Client: The site I'm looking at has an arginine on a short helix, beside a phenylalanine. It belongs to the flagellar assembly factor FliW from Eubacteriales, and the binder is an antibody Fv.

Target: MISLQSLDDETLSFILMNPFRIFPDYTPEISGQDLRELGAESPDDISYYVVSTIRETVAGSTVNLKAPLAVNALNRRAKQIILDQPEYTFRHALGSTNRKEGE

Starting design: VH: EVQLVQSGAEVKKPGDSLKISCKGSGYTFTNDMIGWVRQKPGKGLEWMGIIFTRNSRTRYSPSSLGQVSISVDKSISTAYLQWSSLKASDTAMYYCARRPIESGFYSSIAELEYWGQGTLVTVSS VL: QSVLTQPPSVSAAPGQKVTISCSGSNSNIGFMGFSWYQQLPETAPKLLIYEDNERPSGIPDRFSGSKSGTSATLGITGLQTGDEADYYCGTQPENRPRLVFGTGTKVTVL

This is the structural model for those sequences.
């Protein structure tokens, strides 16, 4: 988890997060061209990070599910990719992500 | 009362196609994840892949990618594992499994609480 | 690649305690939490422990789990003949949509 603080707005931070902690069902589908540019032979070689914009509350915070940072840890190449999957958006609200069960 | 009931044992020849099933009951099938795990004779558990039942999207292990197909039919609460051409090395026990009904916030796909009984697939000449 | 290594076997007399280690090979192992599974002979695996140290309903407290860094430990106290089984750890590597199982440990009750 990596944090950046905005100098222009003290209530605004950018955090690089593990999307699978927030959305266990996150299923990014990397294109063949992006895979080749990363030097990876398999999508299973890719680790994914997402940028979140953190406000003072979770309700005002968002995460970029559409454009994850894709990393091939074996060769340390990284690229921000844009997914073709229509269910993912650039500013997904974090307040809507909790899949609470048991009630 | 959550149950995953798998199709029966199969005896097949190399080159045969096969589709085995995993039917879920006692929970809402359309908003969850079904994993497939194989166990070759005398060996440990090996994750093959998952399907998210809401949108039918899949993930495969490297050894399963391009070798097998995972699918779902939500109308009958059933997930499938399918081969177009079996090999002798596909001889194994195949389990379906799913995560807890009462998952907490940030639950992971590694929490497989409910398991089917297994489907033994034997592929021999 | 990510590997979860377990001892092939452990054994003890009834009533004794056994521990089973599960060691991750990469720094991205264990942050998503560890699970443990019991596989009795001729049966499907059964979840014993999730989120490192939590027990599902119906699992007795003589089964316990802990984590240290990229490694996990399953403890079984008051060992019973019915505990003779194979035990597997499992986890999701950080930042990846996949599951990894450990190599498995056979528990023998002497």

Consultant: That is the target's Arg21. Numbering runs sequentially along each chain, without an antibody scheme, and residues with no heavy-chain or light-chain label are the target's. All structures here are models, and every effect on binding is predicted from them, not measured. Each variant is built on the incumbent, the best design so far, and compared with it.

Client: What about heavy-chain P100L with light-chain N95G and R96S?

Consultant: The proline grazes Glu101, the asparagine lies against Asn18 and Tyr49 and hydrogen-bonds to Tyr48's backbone, and the arginine bonds to Asp44 and Ser47. The combination is predicted to be deleterious, with no reliable pose. Shortening both light-chain residues may loosen the hold on that strand.

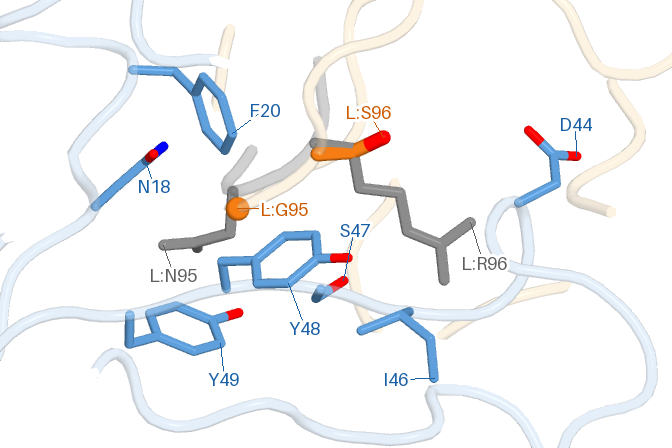
Light-chain N95G and R96S near Asp44, Ser47 and Tyr48, with old side chains gray, new ones orange and target residues blue. These views use one predicted model apiece and draw its polar contacts as dashes; the text follows the consensus of the predictions, so the two can differ.

Client: And heavy-chain Y106D?

Consultant: The tyrosine rests against Arg21. The prediction is deleterious. Aspartate still touches Arg21, but without a salt bridge, and Asp25 trades its bridge to heavy-chain Arg99 for one to heavy-chain Arg54. In this setting, the charge may not repay the lost ring.

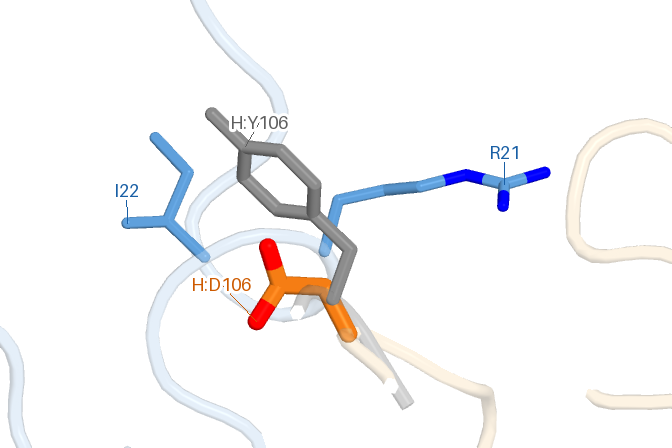
Heavy-chain Y106D beside Arg21 and Ile22.

Client: What does light-chain R98L do?

Consultant: It removes an arginine that forms a salt bridge with Asp44. This is predicted to be strongly deleterious, and no dependable pose emerges. Leucine cannot pair with a carboxylate, so that charge pair probably helps anchor the antibody.

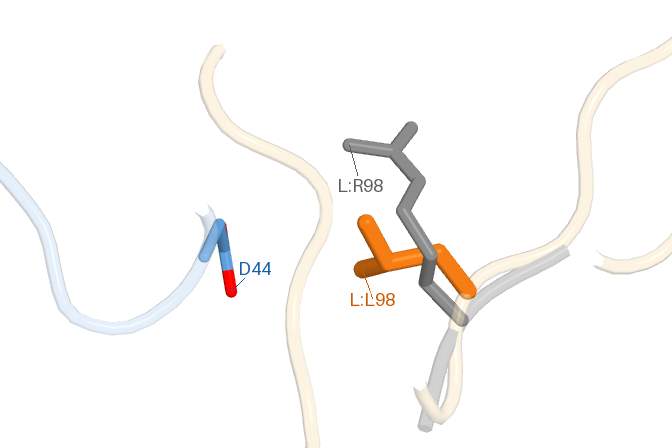
Light-chain R98L beside Asp44.

Client: How about heavy-chain P100H?

Consultant: That CDR-H3 proline only brushes Glu101. Histidine is predicted to be beneficial, and this variant becomes the incumbent. It makes no lasting target contact, so the contacts don't explain the gain.

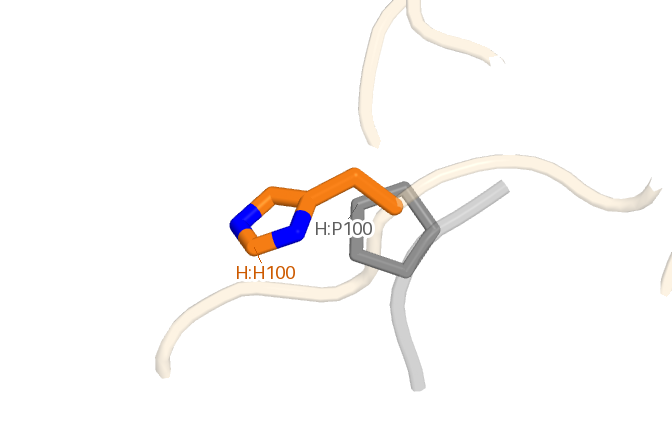
Heavy-chain P100H, with no target residue near enough to draw.

Client: Heavy-chain F52P, R54P and S107R together?

Consultant: The phenylalanine covers Asp25 and Thr27, the arginine pairs with Glu101, and the serine skims Pro24. The set is predicted to be severely deleterious, leaving the pose uncertain. Two prolines could distort CDR-H2, though the new arginine may contribute.

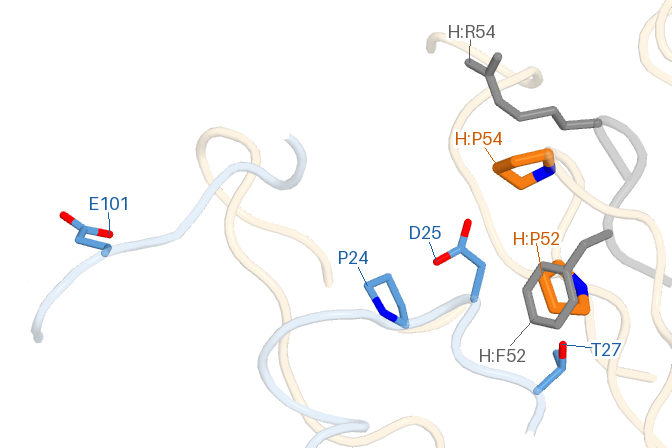
Heavy-chain F52P and R54P near Asp25, Thr27 and Glu101.

Client: Suppose we take heavy-chain Y106G with light-chain F31L and M32L.

Consultant: In the incumbent, the tyrosine lies against the target's Arg99 and Lys100. The phenylalanine's backbone bonds to Arg21, and the methionine touches Phe20 and Arg21. A strongly deleterious effect is predicted, without a trustworthy pose. Branched leucine may fit that helix less well than flexible methionine, but nothing isolates it.

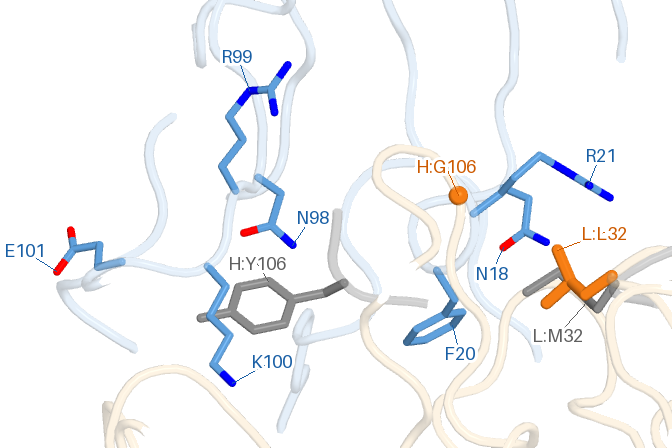
Heavy-chain Y106G and light-chain M32L, overlaid on the earlier pose near Phe20, Arg21 and Lys100.

Client: What of heavy-chain T28R, F52W and R57Y?

Consultant: The threonine grazes Lys100 and Gly102, and the phenylalanine covers Asp25 and Thr27. The arginine touches Thr27 and Gln85 and forms salt bridges with Glu29 and Glu87. Together they are predicted to be highly deleterious. The new arginine finds no stable partner, and tryptophan keeps the old contacts. Tyrosine reaches Thr27 and Glu29 but cannot balance the acids' charge, the likeliest cost.

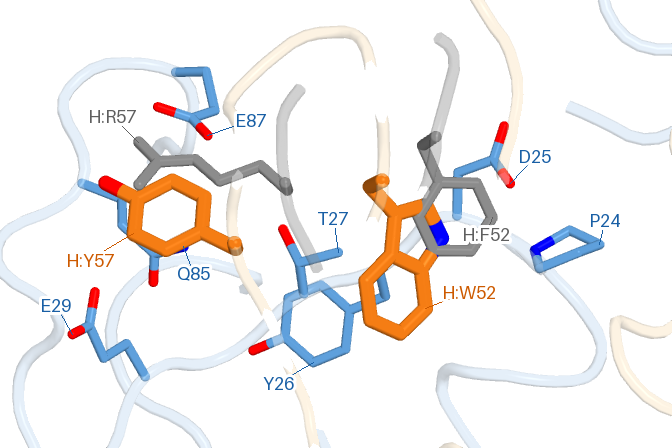
Heavy-chain R57Y and F52W near Asp25, Thr27, Glu29 and Glu87.

Client: And heavy-chain Y106W with light-chain F31D and N95I?

Consultant: The tyrosine meets the target's Arg99 and Lys100, the phenylalanine's backbone meets Arg21, and the asparagine bonds to Tyr48. This variant is predicted to be strongly deleterious, with no settled pose. Isoleucine lacks asparagine's hydrogen-bonding amide, which is one possible cause.

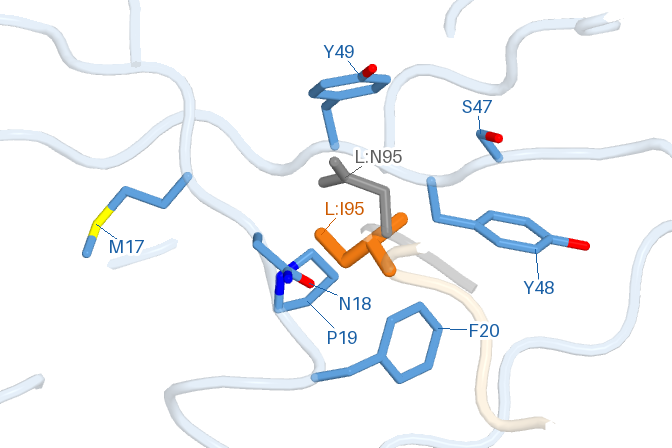
Light-chain N95I, overlaid on the earlier pose near Asn18, Tyr48 and Tyr49.

Client: What happens with heavy-chain N55H, S103Y and Y106D?

Consultant: The asparagine just reaches Glu87, the serine has no regular partner, and the tyrosine lies against the target's Arg99 and Lys100. The prediction is beneficial, giving a new incumbent. The pose shifts, and histidine bonds to Asp25's backbone. The new tyrosine lies along Phe23, Pro24 and Asp25, hydrogen-bonding to the last, while aspartate only grazes Arg21. Since Y106D alone was unfavorable earlier, the gain plausibly comes from the new rings engaging that loop.

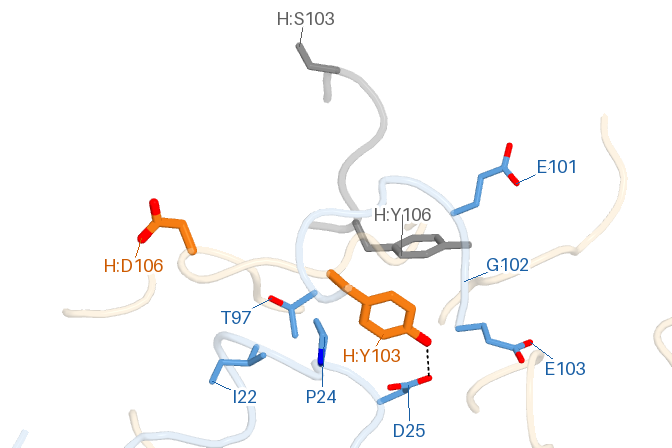
Heavy-chain S103Y and Y106D near Ile22, Pro24 and Asp25, with the old binder overlaid on the new pose.

Client: Take heavy-chain F52A and F105M with light-chain F31G.

Consultant: Heavy-chain Phe52 touches Pro24 and Asp25, heavy-chain Phe105 touches Met17, Ile22 and Val58, and light-chain Phe31 bonds to Arg21 through its backbone. Replacing all three is predicted to be beneficial, and the result takes over as incumbent. Alanine still meets Asp25, methionine skims Arg21, and glycine keeps the backbone bond. Heavy-chain Met33 and Ile101 now reach Asp25, perhaps because less bulk lets the loops settle differently. No single replacement can take the credit.

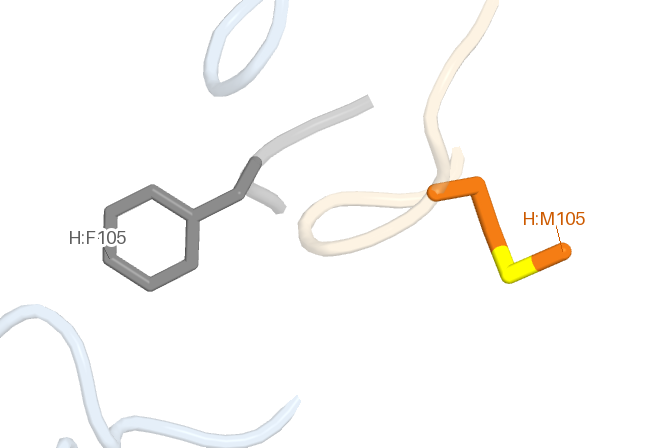
Heavy-chain F105M, with the old binder overlaid on the new pose and no target residue near enough to draw.

Client: Heavy-chain S107Q with light-chain E94F and N95D?

Consultant: The serine brushes Phe20, Arg21 and Pro24. The glutamate bonds to Asn18 and pairs with Arg21, and the asparagine holds Tyr48's backbone. These changes are predicted to be severely deleterious, and the model offers no reliable arrangement. Disturbing neighboring polar contacts in CDR-L3 may be responsible.

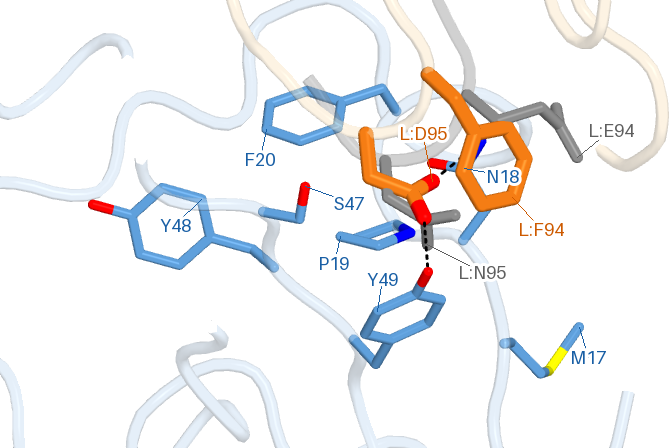
Light-chain N95D and E94F near Asn18, Tyr48 and Tyr49.

Client: How do heavy-chain R54K and H55L fare with light-chain N95T?

Consultant: The arginine grazes Asp25, the histidine touches Glu87 and bonds to Asp25 and Tyr88, and the asparagine bonds to Tyr48. The predicted effect is strongly deleterious. The pose shifts and lysine finds no partner. Threonine keeps the backbone pairing with Tyr48 and bonds to Ser47, but leucine retains only Glu87. Losing histidine's hydrogen bonds, along with CDR-H3 contacts to Phe23, Pro24 and Asp25, may explain it.

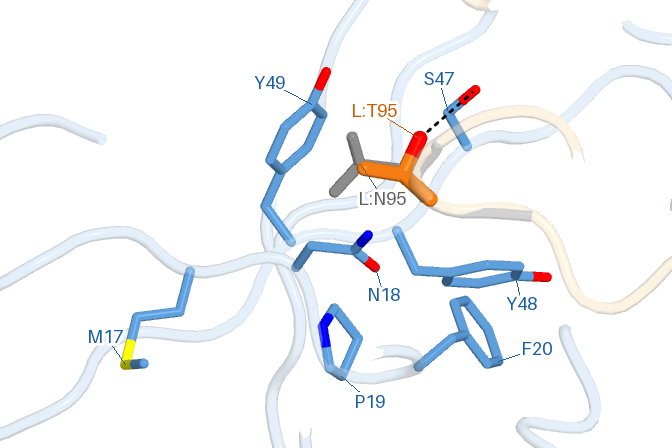
Light-chain N95T near Ser47, Tyr48 and Tyr49.

Client: What about heavy-chain E102T?

Consultant: That glutamate has no consistent target contact. The replacement is predicted to be neutral, so the incumbent stays. Threonine touches the target's Arg99 and heavy-chain Tyr103 reaches Thr97, but these contacts apparently add little.

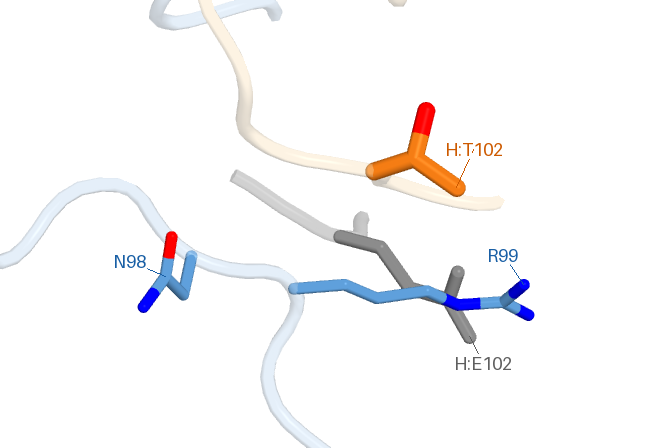
Heavy-chain E102T near the target's Asn98 and Arg99.

Client: And heavy-chain T58L and G104L with light-chain P97R?

Consultant: The threonine skims Thr27 and Glu29, the glycine skims Ile22, and the proline nestles against Phe20 and Tyr48. The trio is predicted to be highly deleterious and yields no credible pose. A long, charged arginine may suit that aromatic patch poorly, and the leucines could add crowding.

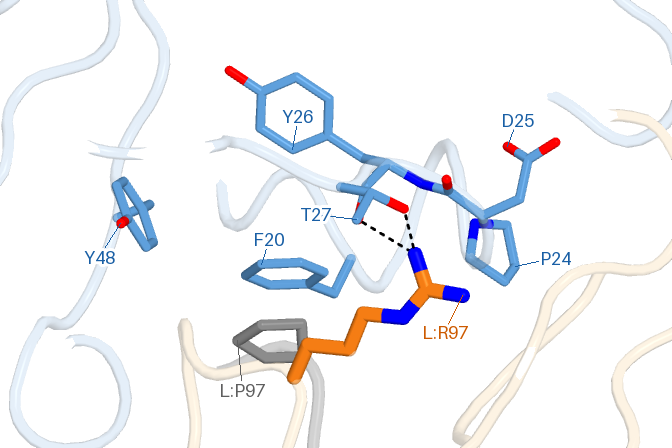
Light-chain P97R near Phe20 and Tyr48.

Client: Consider heavy-chain H55R and D106G with light-chain M32L.

Consultant: The histidine bonds to Asp25 and Tyr88, the aspartate now forms a salt bridge with Arg21, and the methionine touches Phe20 and Arg21. This is predicted to be deleterious. Arginine keeps only Glu87, glycine loses the bridge, and leucine lets go of Phe20. CDR-H3 also loses contacts around Pro24, so the cost is probably shared.

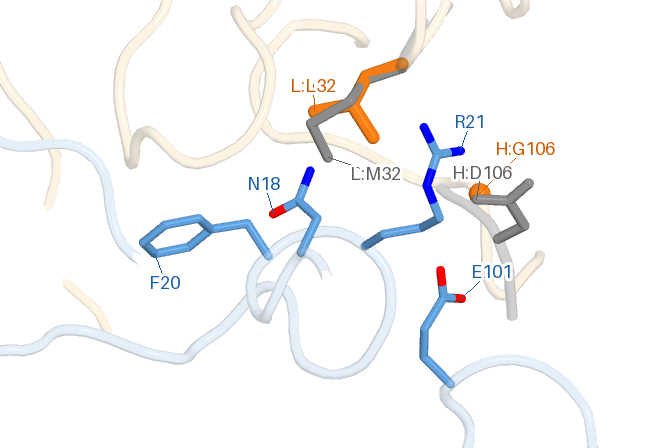
Light-chain M32L and heavy-chain D106G near Phe20 and Arg21.

Client: What about heavy-chain Y103F with light-chain E94D and R96Y?

Consultant: The tyrosine bonds to Asp25, the glutamate to Asn18 and Arg21, and the arginine to Asp44 and Ser47. The prediction is strongly deleterious, with the pose unresolved. Even conservative changes could matter here, since phenylalanine lacks the hydroxyl and aspartate has less reach, but losing the arginine might suffice.

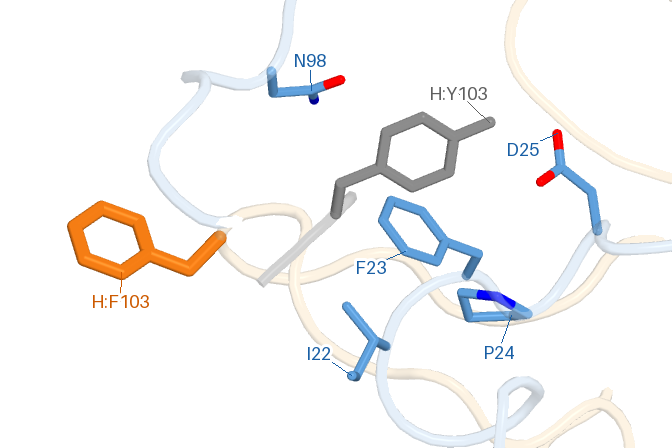
Heavy-chain Y103F, overlaid on the earlier pose near Phe23, Pro24 and Asp25.

Client: Heavy-chain R99I and Y103S with light-chain E94W?

Consultant: The arginine has no steady partner, the tyrosine lies along Phe23 to Asp25, and the glutamate holds Asn18 and Arg21. A severely deleterious effect is predicted, and no convincing pose appears. Giving up both the ring's packing and the glutamate's polar bonds is a plausible cause.

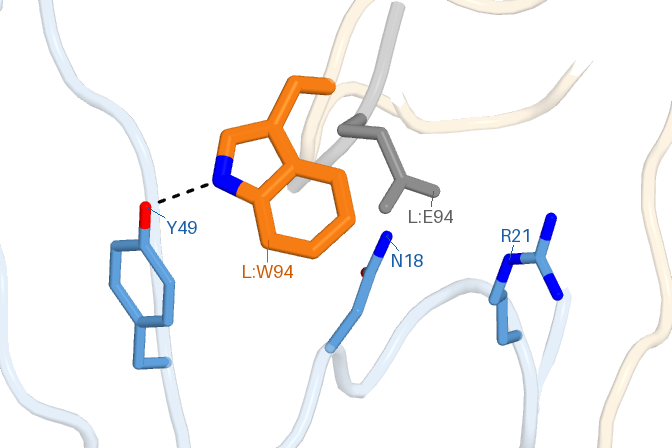
Light-chain E94W near Asn18, Arg21 and Tyr49.

Client: And heavy-chain S107G?

Consultant: The serine lightly touches Phe20, Arg21 and Pro24. Glycine is predicted to be neutral and is not kept. Its backbone bonds to Arg21, and heavy-chain Gly104 bonds to Ile22. However, light-chain Gly31 and Glu94 release Arg21, and the latter also loses Asn18, so gains and losses seem to cancel.

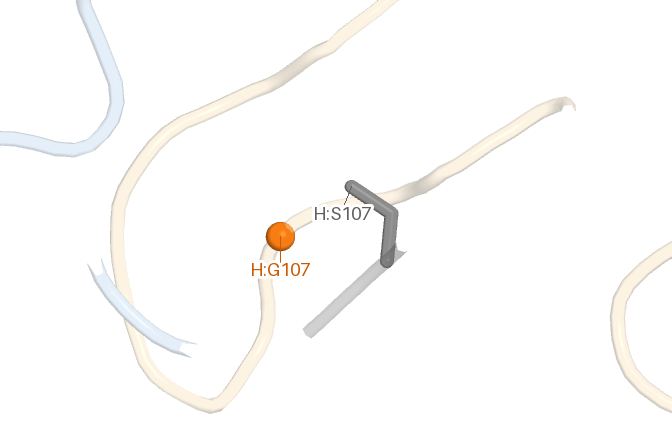
Heavy-chain S107G, with the old binder overlaid on the new pose and no target residue near enough to draw.

Client: Which design comes out best?

Consultant: The one carrying heavy-chain F52A, N55H, P100H, S103Y, F105M and Y106D, plus light-chain F31G. It is predicted to bind far better than the start, with a confidently modelled interface.

Final design: VH: EVQLVQSGAEVKKPGDSLKISCKGSGYTFTNDMIGWVRQKPGKGLEWMGIIATRHSRTRYSPSSLGQVSISVDKSISTAYLQWSSLKASDTAMYYCARRHIEYGMDSSIAELEYWGQGTLVTVSS VL: QSVLTQPPSVSAAPGQKVTISCSGSNSNIGGMGFSWYQQLPETAPKLLIYEDNERPSGIPDRFSGSKSGTSATLGITGLQTGDEADYYCGTQPENRPRLVFGTGTKVTVL

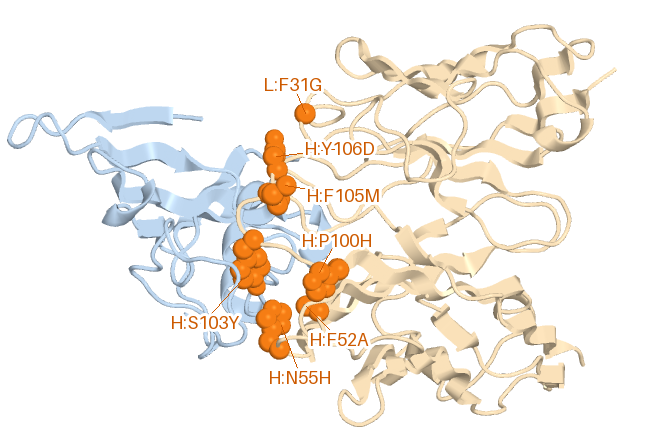
The final complex, with the target pale blue, the binder pale orange and side chains that differ from the start as orange spheres.

Client: So what does this target want from a binder?

Consultant: The predictions favor positive charge facing its acids: light-chain Arg98 at Asp44, and heavy-chain Arg57 at Glu29 and Glu87. Around Asp25 they favor rings that also hydrogen-bond, heavy-chain His55 and Tyr103, with a small residue tolerated at heavy-chain 52. Arg21 takes acidic partners, light-chain Glu94 and heavy-chain Asp106, though the latter forms its bridge only in the remodelled setting. Light-chain Asn95 and Arg96 supply hydrogen bonds along the Ser47–Tyr48 strand, while light-chain Met32 and Pro97 give Phe20 nonpolar contact.

They disfavor stripping those charges and hydrogen bonds, and every variant altering light-chain 94 to 98 is predicted to be deleterious. Most of this evidence comes from grouped replacements, so among those anchors only light-chain Arg98 has its importance shown in isolation.